Student: What is the target, and where does the binder sit?

Tutor: It is a SpoU-type tRNA/rRNA methyltransferase domain-containing protein from Gemmatimonadota, possibly just one domain of it. The site is a largely helical patch of small hydrophobic and polar residues, bordered by arginines.

Student: Here is the target sequence: MADTEAPQGIVAVVEPRAWVADDIPLAGERTTALVIDGVQDPGNVGTLIRTAHALGAAGTVVLRGTADTLNPKALRAAMGATFRHPVVPLDDAAFIGWTRRQGVTLWAAAADGVPLHRALSEAGPGRGAGPIAVIVGNEGAGIRPQLNAIAAKRVAIPLAQGAESLNVAVAAGILLFEVTRGR

And here is the starting design, a 69-residue minibinder: MIRVRFELKDGKTATATIDGDRVVLEEEGEEPVSYEKEDLPSKPKDEDQLEAHMRRVFASLGAKVIERR

Predicted starting complex, target first:
């Protein structure tokens, strides 16, 4: 599934593998995925992909308004993860269809959402069956309404009073870690 | 057929048009998106529940209803 095609060199001199969404390995219970909606900074995009890969997410879906994952800055920030972790761009209709076909439960990062510890408590042991995708959004505007419509939970990371917002990749890491931990 | 118009915090508008088991969402500046009832996590069973779902979503985003037909 990953870049297993490159054992002896000549296959290794190829463009990155073109993933399709149904190739993200969501088989089995308790898998996770990342969804990136409108993240414009290539450094943040690369860090998000690196983080998703490191925390064991099965893949990353990239939605409109997001910087090109093959942008050199994004590739550098991903530290090679882009070549080992499925990264799939989808338009909104394709994404909605994918969540339906795969039975994906969407947890949306939202500053005004339910505090993370409470969302985890409400979900109970295992966070339910089936794959969970964490979606993070534009650094300023957040996640678009079209995607909020299919989110099962909107979740906030509580910050100390007076604290600035978290970098989007840091927020994604905390959410992925906590969602994965109880699965 | 039910049509609900929302005003978002930034002043943009969005319209949810509900017809049978389908909702079409039209947001200013965006391509229309459609949902079947199965796409929505609340698992709505009829047009009234589809409307309730969309109202909950937009209420959570701080929007207000400015028209309903």
């Amino acid at each position: 599934m990953a870049d297993t095609e490159a054992p002896q060199g000549i296959v290794a001199v190829v463009e990155p593998r073109a993933w399709v969404a149904d190739d993200i390995p969501l088989a089995g219970e308790r898998t996770t995925a990342l969804v990136i909606d409108g993240v414009q900074d290539p450094g943040n995009v690369g860090t998000l992909i690196r983080t998703a890969h490191a925390l064991g997410a099965a893949g990353t879906v990239v939605l409109r308004g997001t910087a090109d994952t093959l942008n050199p800055k994004a590739l550098r920030a991903a530290m090679g993860a882009t070549f080992r972790h499925p990264v799939v761009p989808l338009d909104d209709a394709a994404f909605i269809g994918w969540t339906r076909r795969q039975g994906v439960t969407l947890w949306a990062a939202a500053a005004d959402g339910v505090p993370l510890h409470r969302a985890l408590s409400e979900a109970g042991p295992g966070r339910g069956a089936g794959p969970i995708a964490v979606i993070v959004g534009n650094e300023g505007a957040g996640i678009r309404p079209q995607l909020n419509a299919i989110a099962a939970k909107r979740v906030a990371i509580p910050l100390a009073q007076g604290a600035e917002s978290l970098n989007v990749a840091v927020a994604a890491g905390i959410l992925l870690f906590e969602v994965t931990r109880g699965r | 057929m039910i049509r609900v118009r929302f005003e978002l915090k930034d002043g943009k508008t969005a319209t949810a048009t509900i017809d049978g088991d389908r909702v079409v969402l039209e947001e200013e500046g965006e391509e229309p998106v459609s949902y079947e009832k199965e796409d929505l996590p609340s698992k709505p069973k009829d047009e009234d529940q589809l409307e309730a779902h969309m109202r909950r979503v937009f209420a959570s985003l701080g929007a207000k209803v400015i028209e309903r037909r």

How do they meet?

Tutor: The binder's third and fourth strands and first helix cover the target from Pro145 to Ile150, along with Ile96. Acidic binder loops reach the target's Arg64, Arg100 and Arg144. All structures and outcomes here are computed, with nothing measured in a lab. Each variant is made from, and compared with, the best design so far: the baseline.

Student: What happens with tyrosine 35 to tryptophan?

Tutor: On the fourth strand, Tyr35 rests against target Ile96, Ala149 and Ile150 and hydrogen-bonds to the Gln146 backbone. The edit is a large predicted loss. No reliable pose emerges, but the bigger ring probably cannot reproduce that combination of fit and hydrogen bonding.

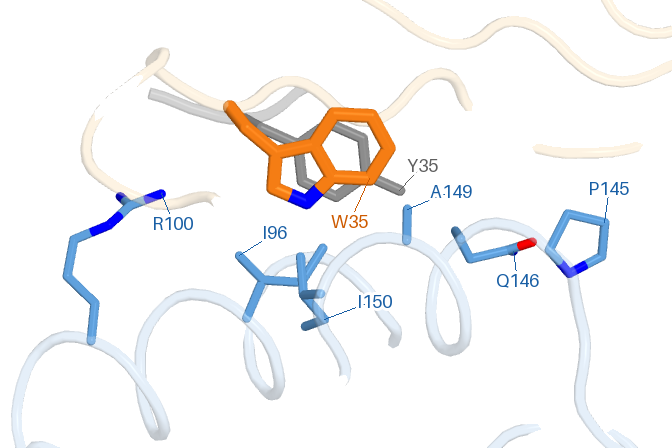
Tyrosine 35 to tryptophan, with the old side chain gray, the new one orange and target residues, including Ile96, Gln146 and Ile150, blue. Each close-up shows one of several predicted models, with close polar atoms joined by dashes; only those that persist from model to model count as bonds in the text.

Student: And glutamate 38 to tyrosine, valine 57 to alanine and leucine 61 to isoleucine?

Tutor: Loop residue Glu38 grazes target Arg100. From the helix, Val57 meets target Asn148 and Ala149, and Leu61 meets Pro145 and Asn148. The combination is expected to reduce affinity sharply. Its placement is uncertain; thinner helix packing may contribute, though no edit can be singled out.

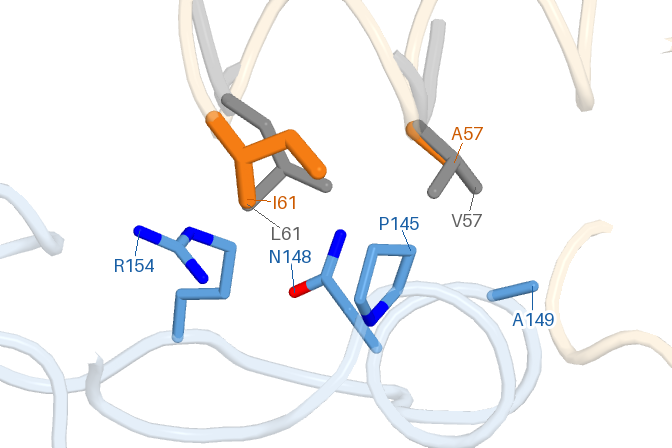
Leucine 61 to isoleucine and valine 57 to alanine, beside target Pro145, Asn148 and Ala149.

Student: What about histidine 53 to arginine?

Tutor: His53, in the helix, hydrogen-bonds to the backbone of target Ala149. This variant underperforms badly in silico, without a dependable pose. A long, flexible, charged side chain may be a poor substitute for a ring here.

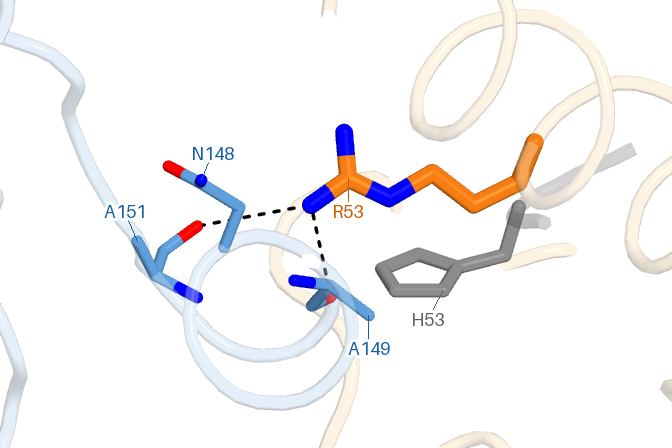
Histidine 53 to arginine, near target Asn148, Ala149 and Ala151.

Student: How does tyrosine 35 to serine fare?

Tutor: It removes the ring lying across target Ile96, Ala149 and Ile150, and is predicted to weaken binding greatly. The new contacts are unclear. Serine keeps a hydroxyl, but is presumably too short to fill the space or reach the target's Gln146 backbone.

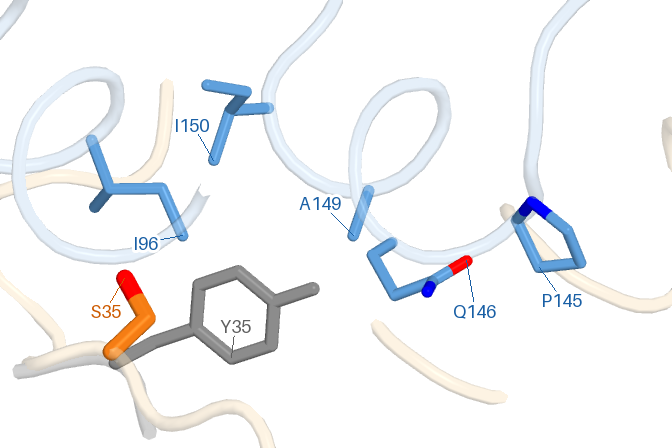
Tyrosine 35 to serine, overlaid on the baseline pose by target Ile96, Gln146 and Ile150.

Student: Glutamate 27 to alanine, glutamate 38 to methionine and leucine 40 to proline?

Tutor: Glu27, on the third strand, leans on target Pro145. In the loop, Glu38 brushes target Arg100, and Leu40 brushes Ala149 and Ile150. The result is a predicted loss. The binder docks differently, with Met38 against target Phe83, Pro40 skimming Phe83 and Arg84, and Ala27 just reaching Pro72. That suggests the edits together disfavor the original fit.

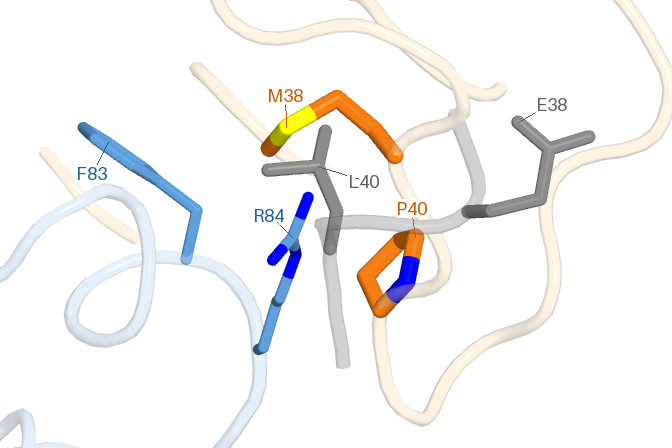
Glutamate 38 to methionine and leucine 40 to proline by target Phe83 and Arg84, with the old binder overlaid on the new pose.

Student: What does glutamate 27 to phenylalanine do?

Tutor: It replaces the side chain resting on target Pro145, and is expected to reduce affinity substantially. There is no trustworthy pose, but an aromatic ring may be too bulky for this strand position.

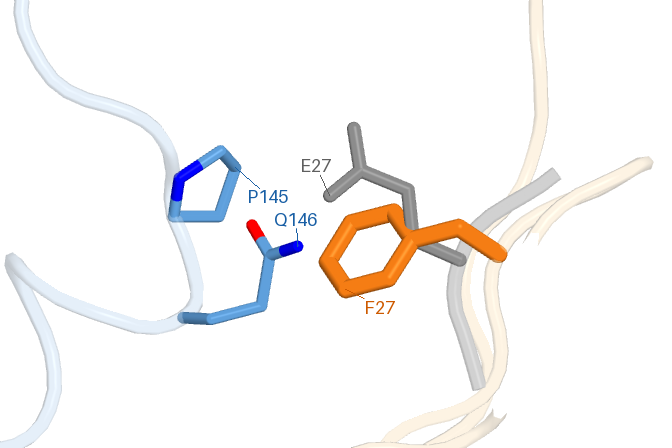
Glutamate 27 to phenylalanine, overlaid on the baseline pose near target Pro145 and Gln146.

Student: And proline 41 to leucine?

Tutor: Pro41 sits in a loop against target Ile150 and Ala152. Leucine brings a large predicted loss and leaves the docking unresolved. Proline's compact, rigid ring probably shapes the loop in a way hydrophobicity alone cannot.

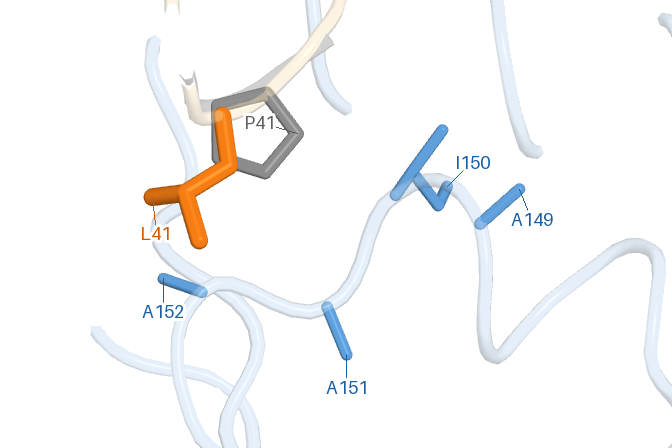
Proline 41 to leucine, overlaid on the baseline pose beside target Ile150 and Ala152.

Student: Suppose tyrosine 35 to tryptophan comes with aspartate 39 to valine and proline 41 to tyrosine?

Tutor: Tyr35 and Pro41 both touch target Ile150, while loop residue Asp39 contacts target Ile96 and forms a salt bridge with Arg100. The variant underperforms heavily in silico, with no settled pose. The tryptophan is damaging alone, so this says little about its companions.

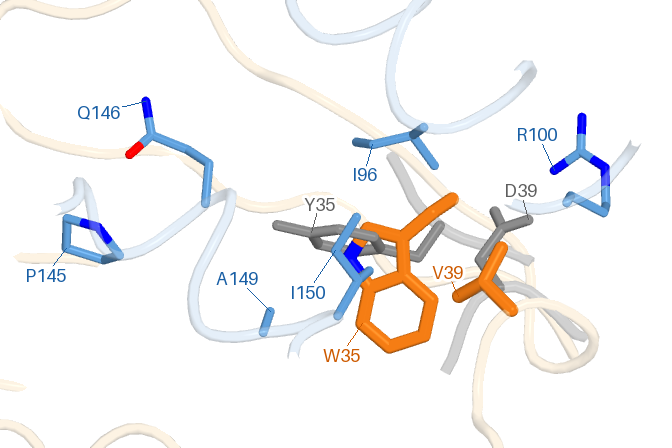
Tyrosine 35 to tryptophan and aspartate 39 to valine, overlaid on the baseline pose near target Ile96, Arg100 and Ile150.

Student: What about valine 33 to isoleucine, aspartate 39 to serine and serine 60 to glycine?

Tutor: Val33, on the fourth strand, meets target Gln146, Asp39 pairs with target Arg100, and helical Ser60 grazes target Asp112 and Arg154. These edits are predicted to weaken binding severely. Without a credible pose, strand crowding, a missing salt bridge and a helix loosened by glycine all remain possible causes.

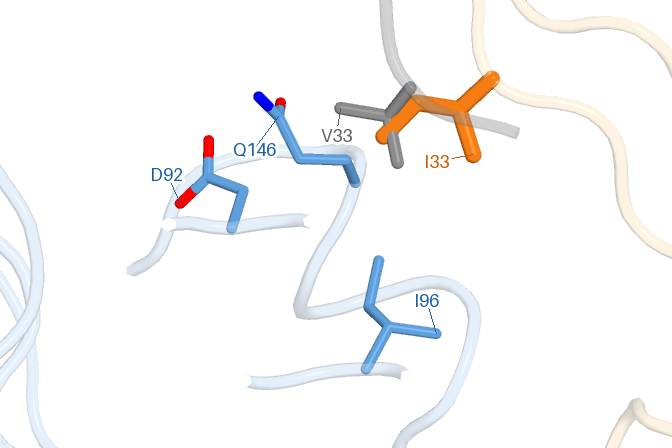
Valine 33 to isoleucine, near target Asp92, Ile96 and Gln146.

Student: Glutamate 30 to aspartate, tyrosine 35 to arginine and leucine 61 to isoleucine?

Tutor: Loop residue Glu30 forms salt bridges with target Arg64 and Arg144 and hydrogen-bonds to Gln146, but lies near the like-charged Asp92. Tyr35 covers target Ile96 and Ile150, and Leu61 covers Pro145 and Asn148. The predicted loss is large and the placement unreliable. Putting a charge into tyrosine's hydrophobic seat is one plausible cause.

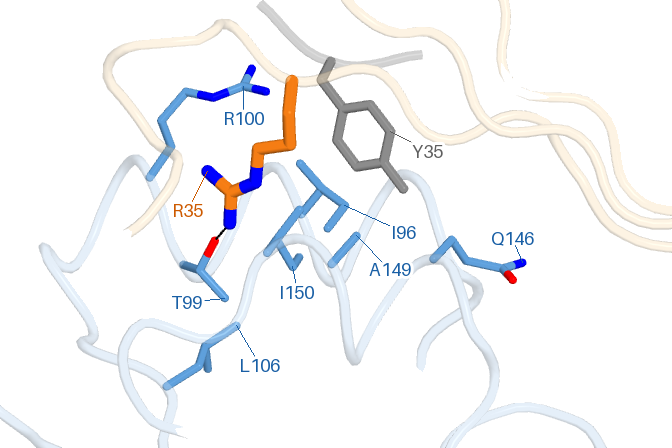
Tyrosine 35 to arginine, among target Ile96, Arg100 and Ile150.

Student: And glutamate 30 to aspartate with tyrosine 35 to leucine and leucine 61 to alanine?

Tutor: The same contacts are involved: the target's arginines, its Ile96 patch and Pro145. This set is also expected to reduce affinity steeply, with no clear docking. Every side chain shortens, so lost reach may matter.

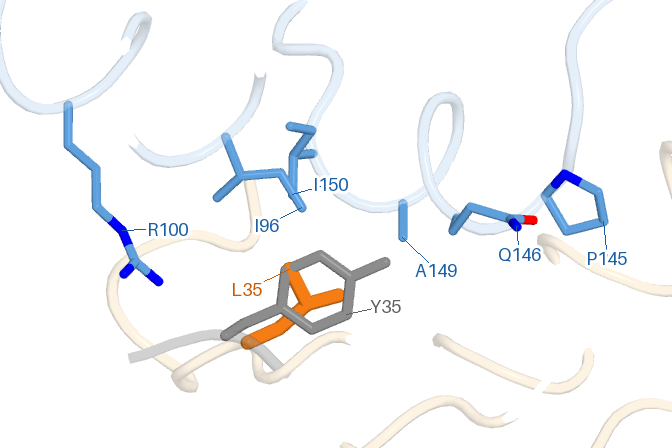
Tyrosine 35 to leucine, facing target Ile96, Ala149 and Ile150.

Student: How about glutamate 30 to glutamine?

Tutor: Glu30 is attracted by target Arg64 and Arg144 while sitting close to Asp92. The edit is a predicted gain and enters the baseline. Gln30 gives up the salt bridges but hydrogen-bonds to target Arg144 and Gln146. In this setting, relief from Asp92's repulsion may outweigh the lost attraction.

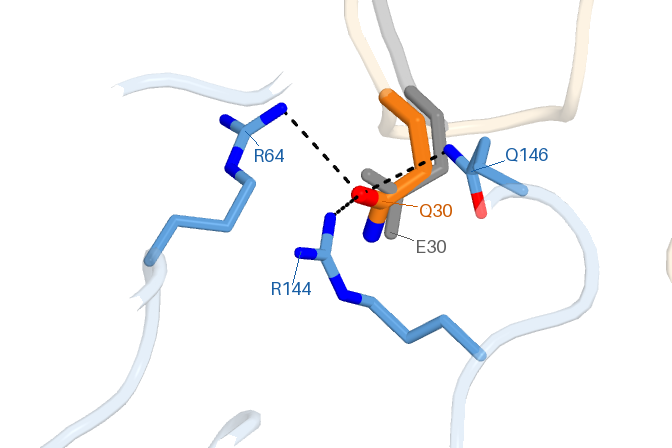
Glutamate 30 to glutamine, with target Arg64, Arg144 and Gln146.

Student: What of glutamate 27 to glutamine, tyrosine 35 to phenylalanine and serine 60 to lysine?

Tutor: Glu27 touches target Pro145, Tyr35 bonds to the target's Gln146 backbone, and Ser60 skims target Asp112 and Arg154. The variant underperforms by a wide margin in silico and lacks a reliable pose. Phenylalanine's missing hydroxyl could matter, as could lysine approaching Arg154, but neither is isolated.

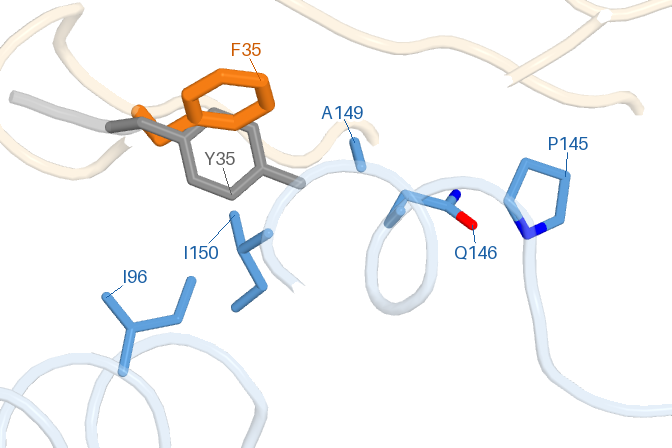
Tyrosine 35 to phenylalanine, beside target Ile96, Gln146 and Ile150.

Student: And methionine 54 to phenylalanine?

Tutor: Met54, in the helix, scarcely reaches target Ala149. The edit is predicted to strengthen binding and is carried forward. Phe54 settles against Ala149, and binder Glu27 gains a hydrogen bond to target Gln146. The ring probably fills spare room over the small alanine.

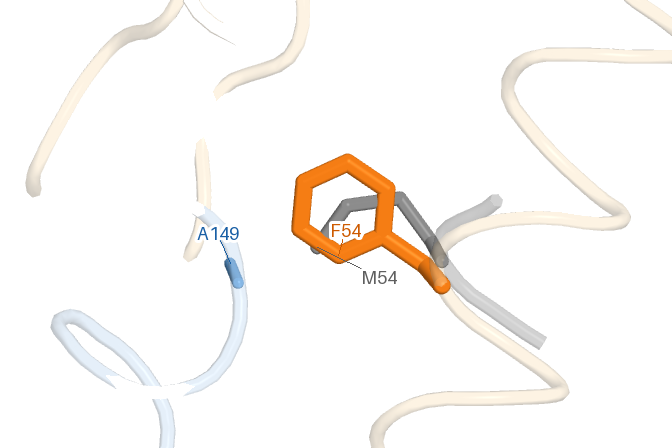
Methionine 54 to phenylalanine, next to target Ala149.

Student: What happens with proline 41 to arginine?

Tutor: Pro41 now lies along target Ile150, Ala151 and Ala152. Arginine gives a large predicted loss, with no dependable contacts to read. As with leucine, the loop likely misses proline's compact shape.

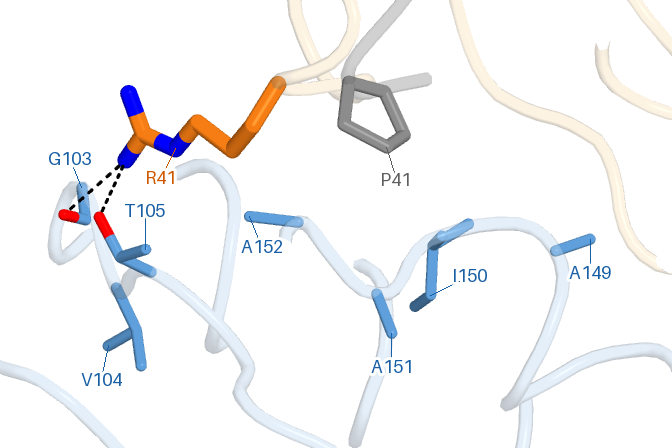
Proline 41 to arginine, near target Val104, Ile150 and Ala152.

Student: Glutamate 27 to valine, glutamine 30 to glutamate and leucine 50 to isoleucine?

Tutor: In this baseline, Glu27 contacts target Pro145 and Gln146, Gln30 hydrogen-bonds to target Arg144, and helical Leu50 has no consistent target contact. Together the edits are expected to enhance affinity, and all join the baseline.

Val27 rests on target Gln146. Glu30 regains its salt bridges and Gln146 hydrogen bond, still near Asp92, while Ile50 makes no steady contact. Binder Leu8 now reaches target Pro145, and binder Asp39 leaves target Ile96. Valine's preference for strands may help, but the credit cannot be divided, so this does not show that glutamate beats glutamine.

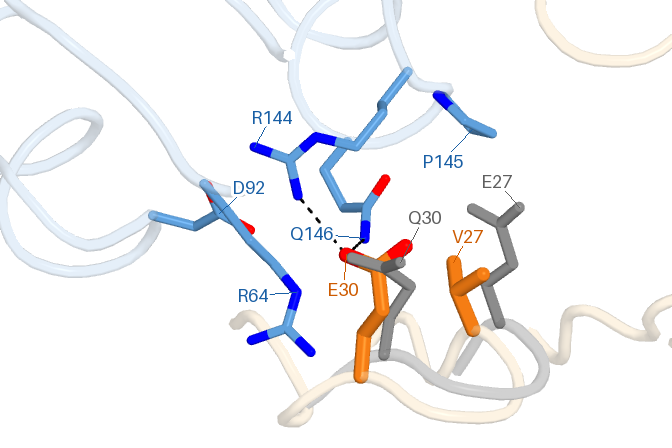
Glutamine 30 to glutamate and glutamate 27 to valine, with target Arg64, Asp92, Arg144 and Gln146.

Student: How does histidine 53 to tryptophan fare?

Tutor: His53 still bonds to the backbone of target Ala149. Predicted affinity is essentially unchanged, so the baseline keeps histidine. Trp53 preserves that bond and presses against Ala149, while binder Ser60 gains a hydrogen bond to target Arg154. A ring bearing an NH seems to suffice; why the extra contacts add nothing is unclear.

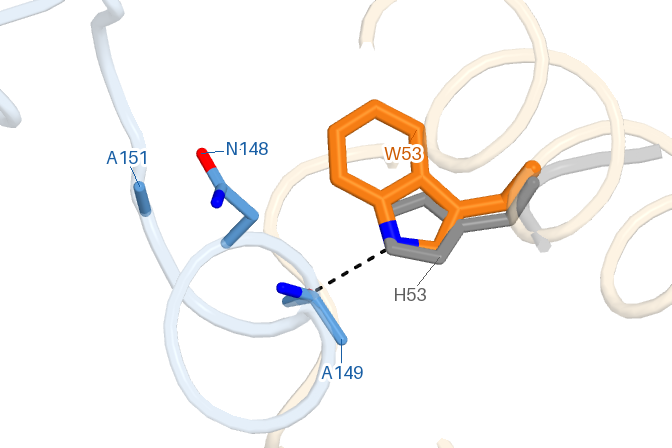
Histidine 53 to tryptophan, near target Asn148, Ala149 and Ala151.

Student: And proline 41 to phenylalanine, histidine 53 to arginine and leucine 61 to asparagine?

Tutor: Pro41 covers target Ile150 through Ala152, His53 holds target Ala149, and Leu61 meets target Pro145. The combination is predicted to weaken binding greatly. The binder relocates: Phe41 grazes target Arg84, Arg53 lies against Phe83 and bonds to its backbone, and Asn61 bonds to Thr69 and touches Leu70. The original site probably loses too much support.

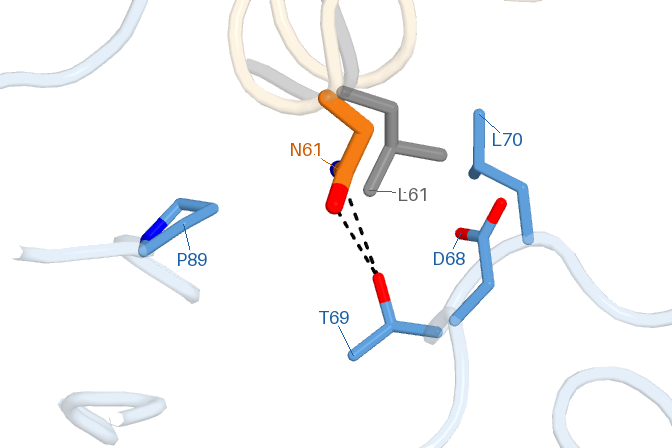
Leucine 61 to asparagine by target Thr69 and Leu70, with the old binder overlaid on the new pose.

Student: Which design is best overall?

Tutor: The one carrying glutamate 27 to valine, leucine 50 to isoleucine and methionine 54 to phenylalanine, with position 30 back at glutamate. It far outperforms the start in silico, and its interface is confidently modelled.

Its sequence is: MIRVRFELKDGKTATATIDGDRVVLEVEGEEPVSYEKEDLPSKPKDEDQIEAHFRRVFASLGAKVIERR

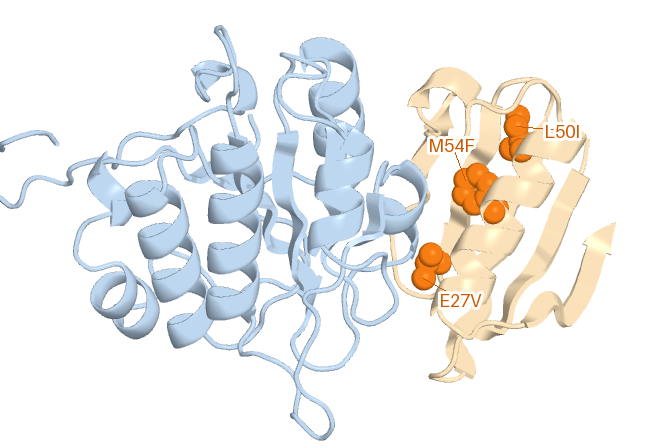
The whole final complex, with the target pale blue, the binder pale orange and side chains that differ from the start as orange spheres.

Student: So what does this target want from a binder?

Tutor: The predictions favor a close fit around its stretch from Pro145 to Ala152. Single edits give the clearest evidence for binder Tyr35, which combines hydrophobic packing with a backbone hydrogen bond, and for compact Pro41. They also favor a hydrogen-bonding ring at 53 and phenylalanine at 54, both facing target Ala149.

Less directly, they support valine at binder position 27, hydrophobic Val57, Phe58 and Leu61 over the target helix, and Asp39 opposite target Arg100. Binder position 30 accommodates glutamate or glutamine, either able to reach target Arg144.

They disfavor resizing Tyr35, replacing Pro41, arginine at 53 and a bulky aromatic at 27. Many such variants lose any convincing pose, which suggests this site leaves little room for changes in shape.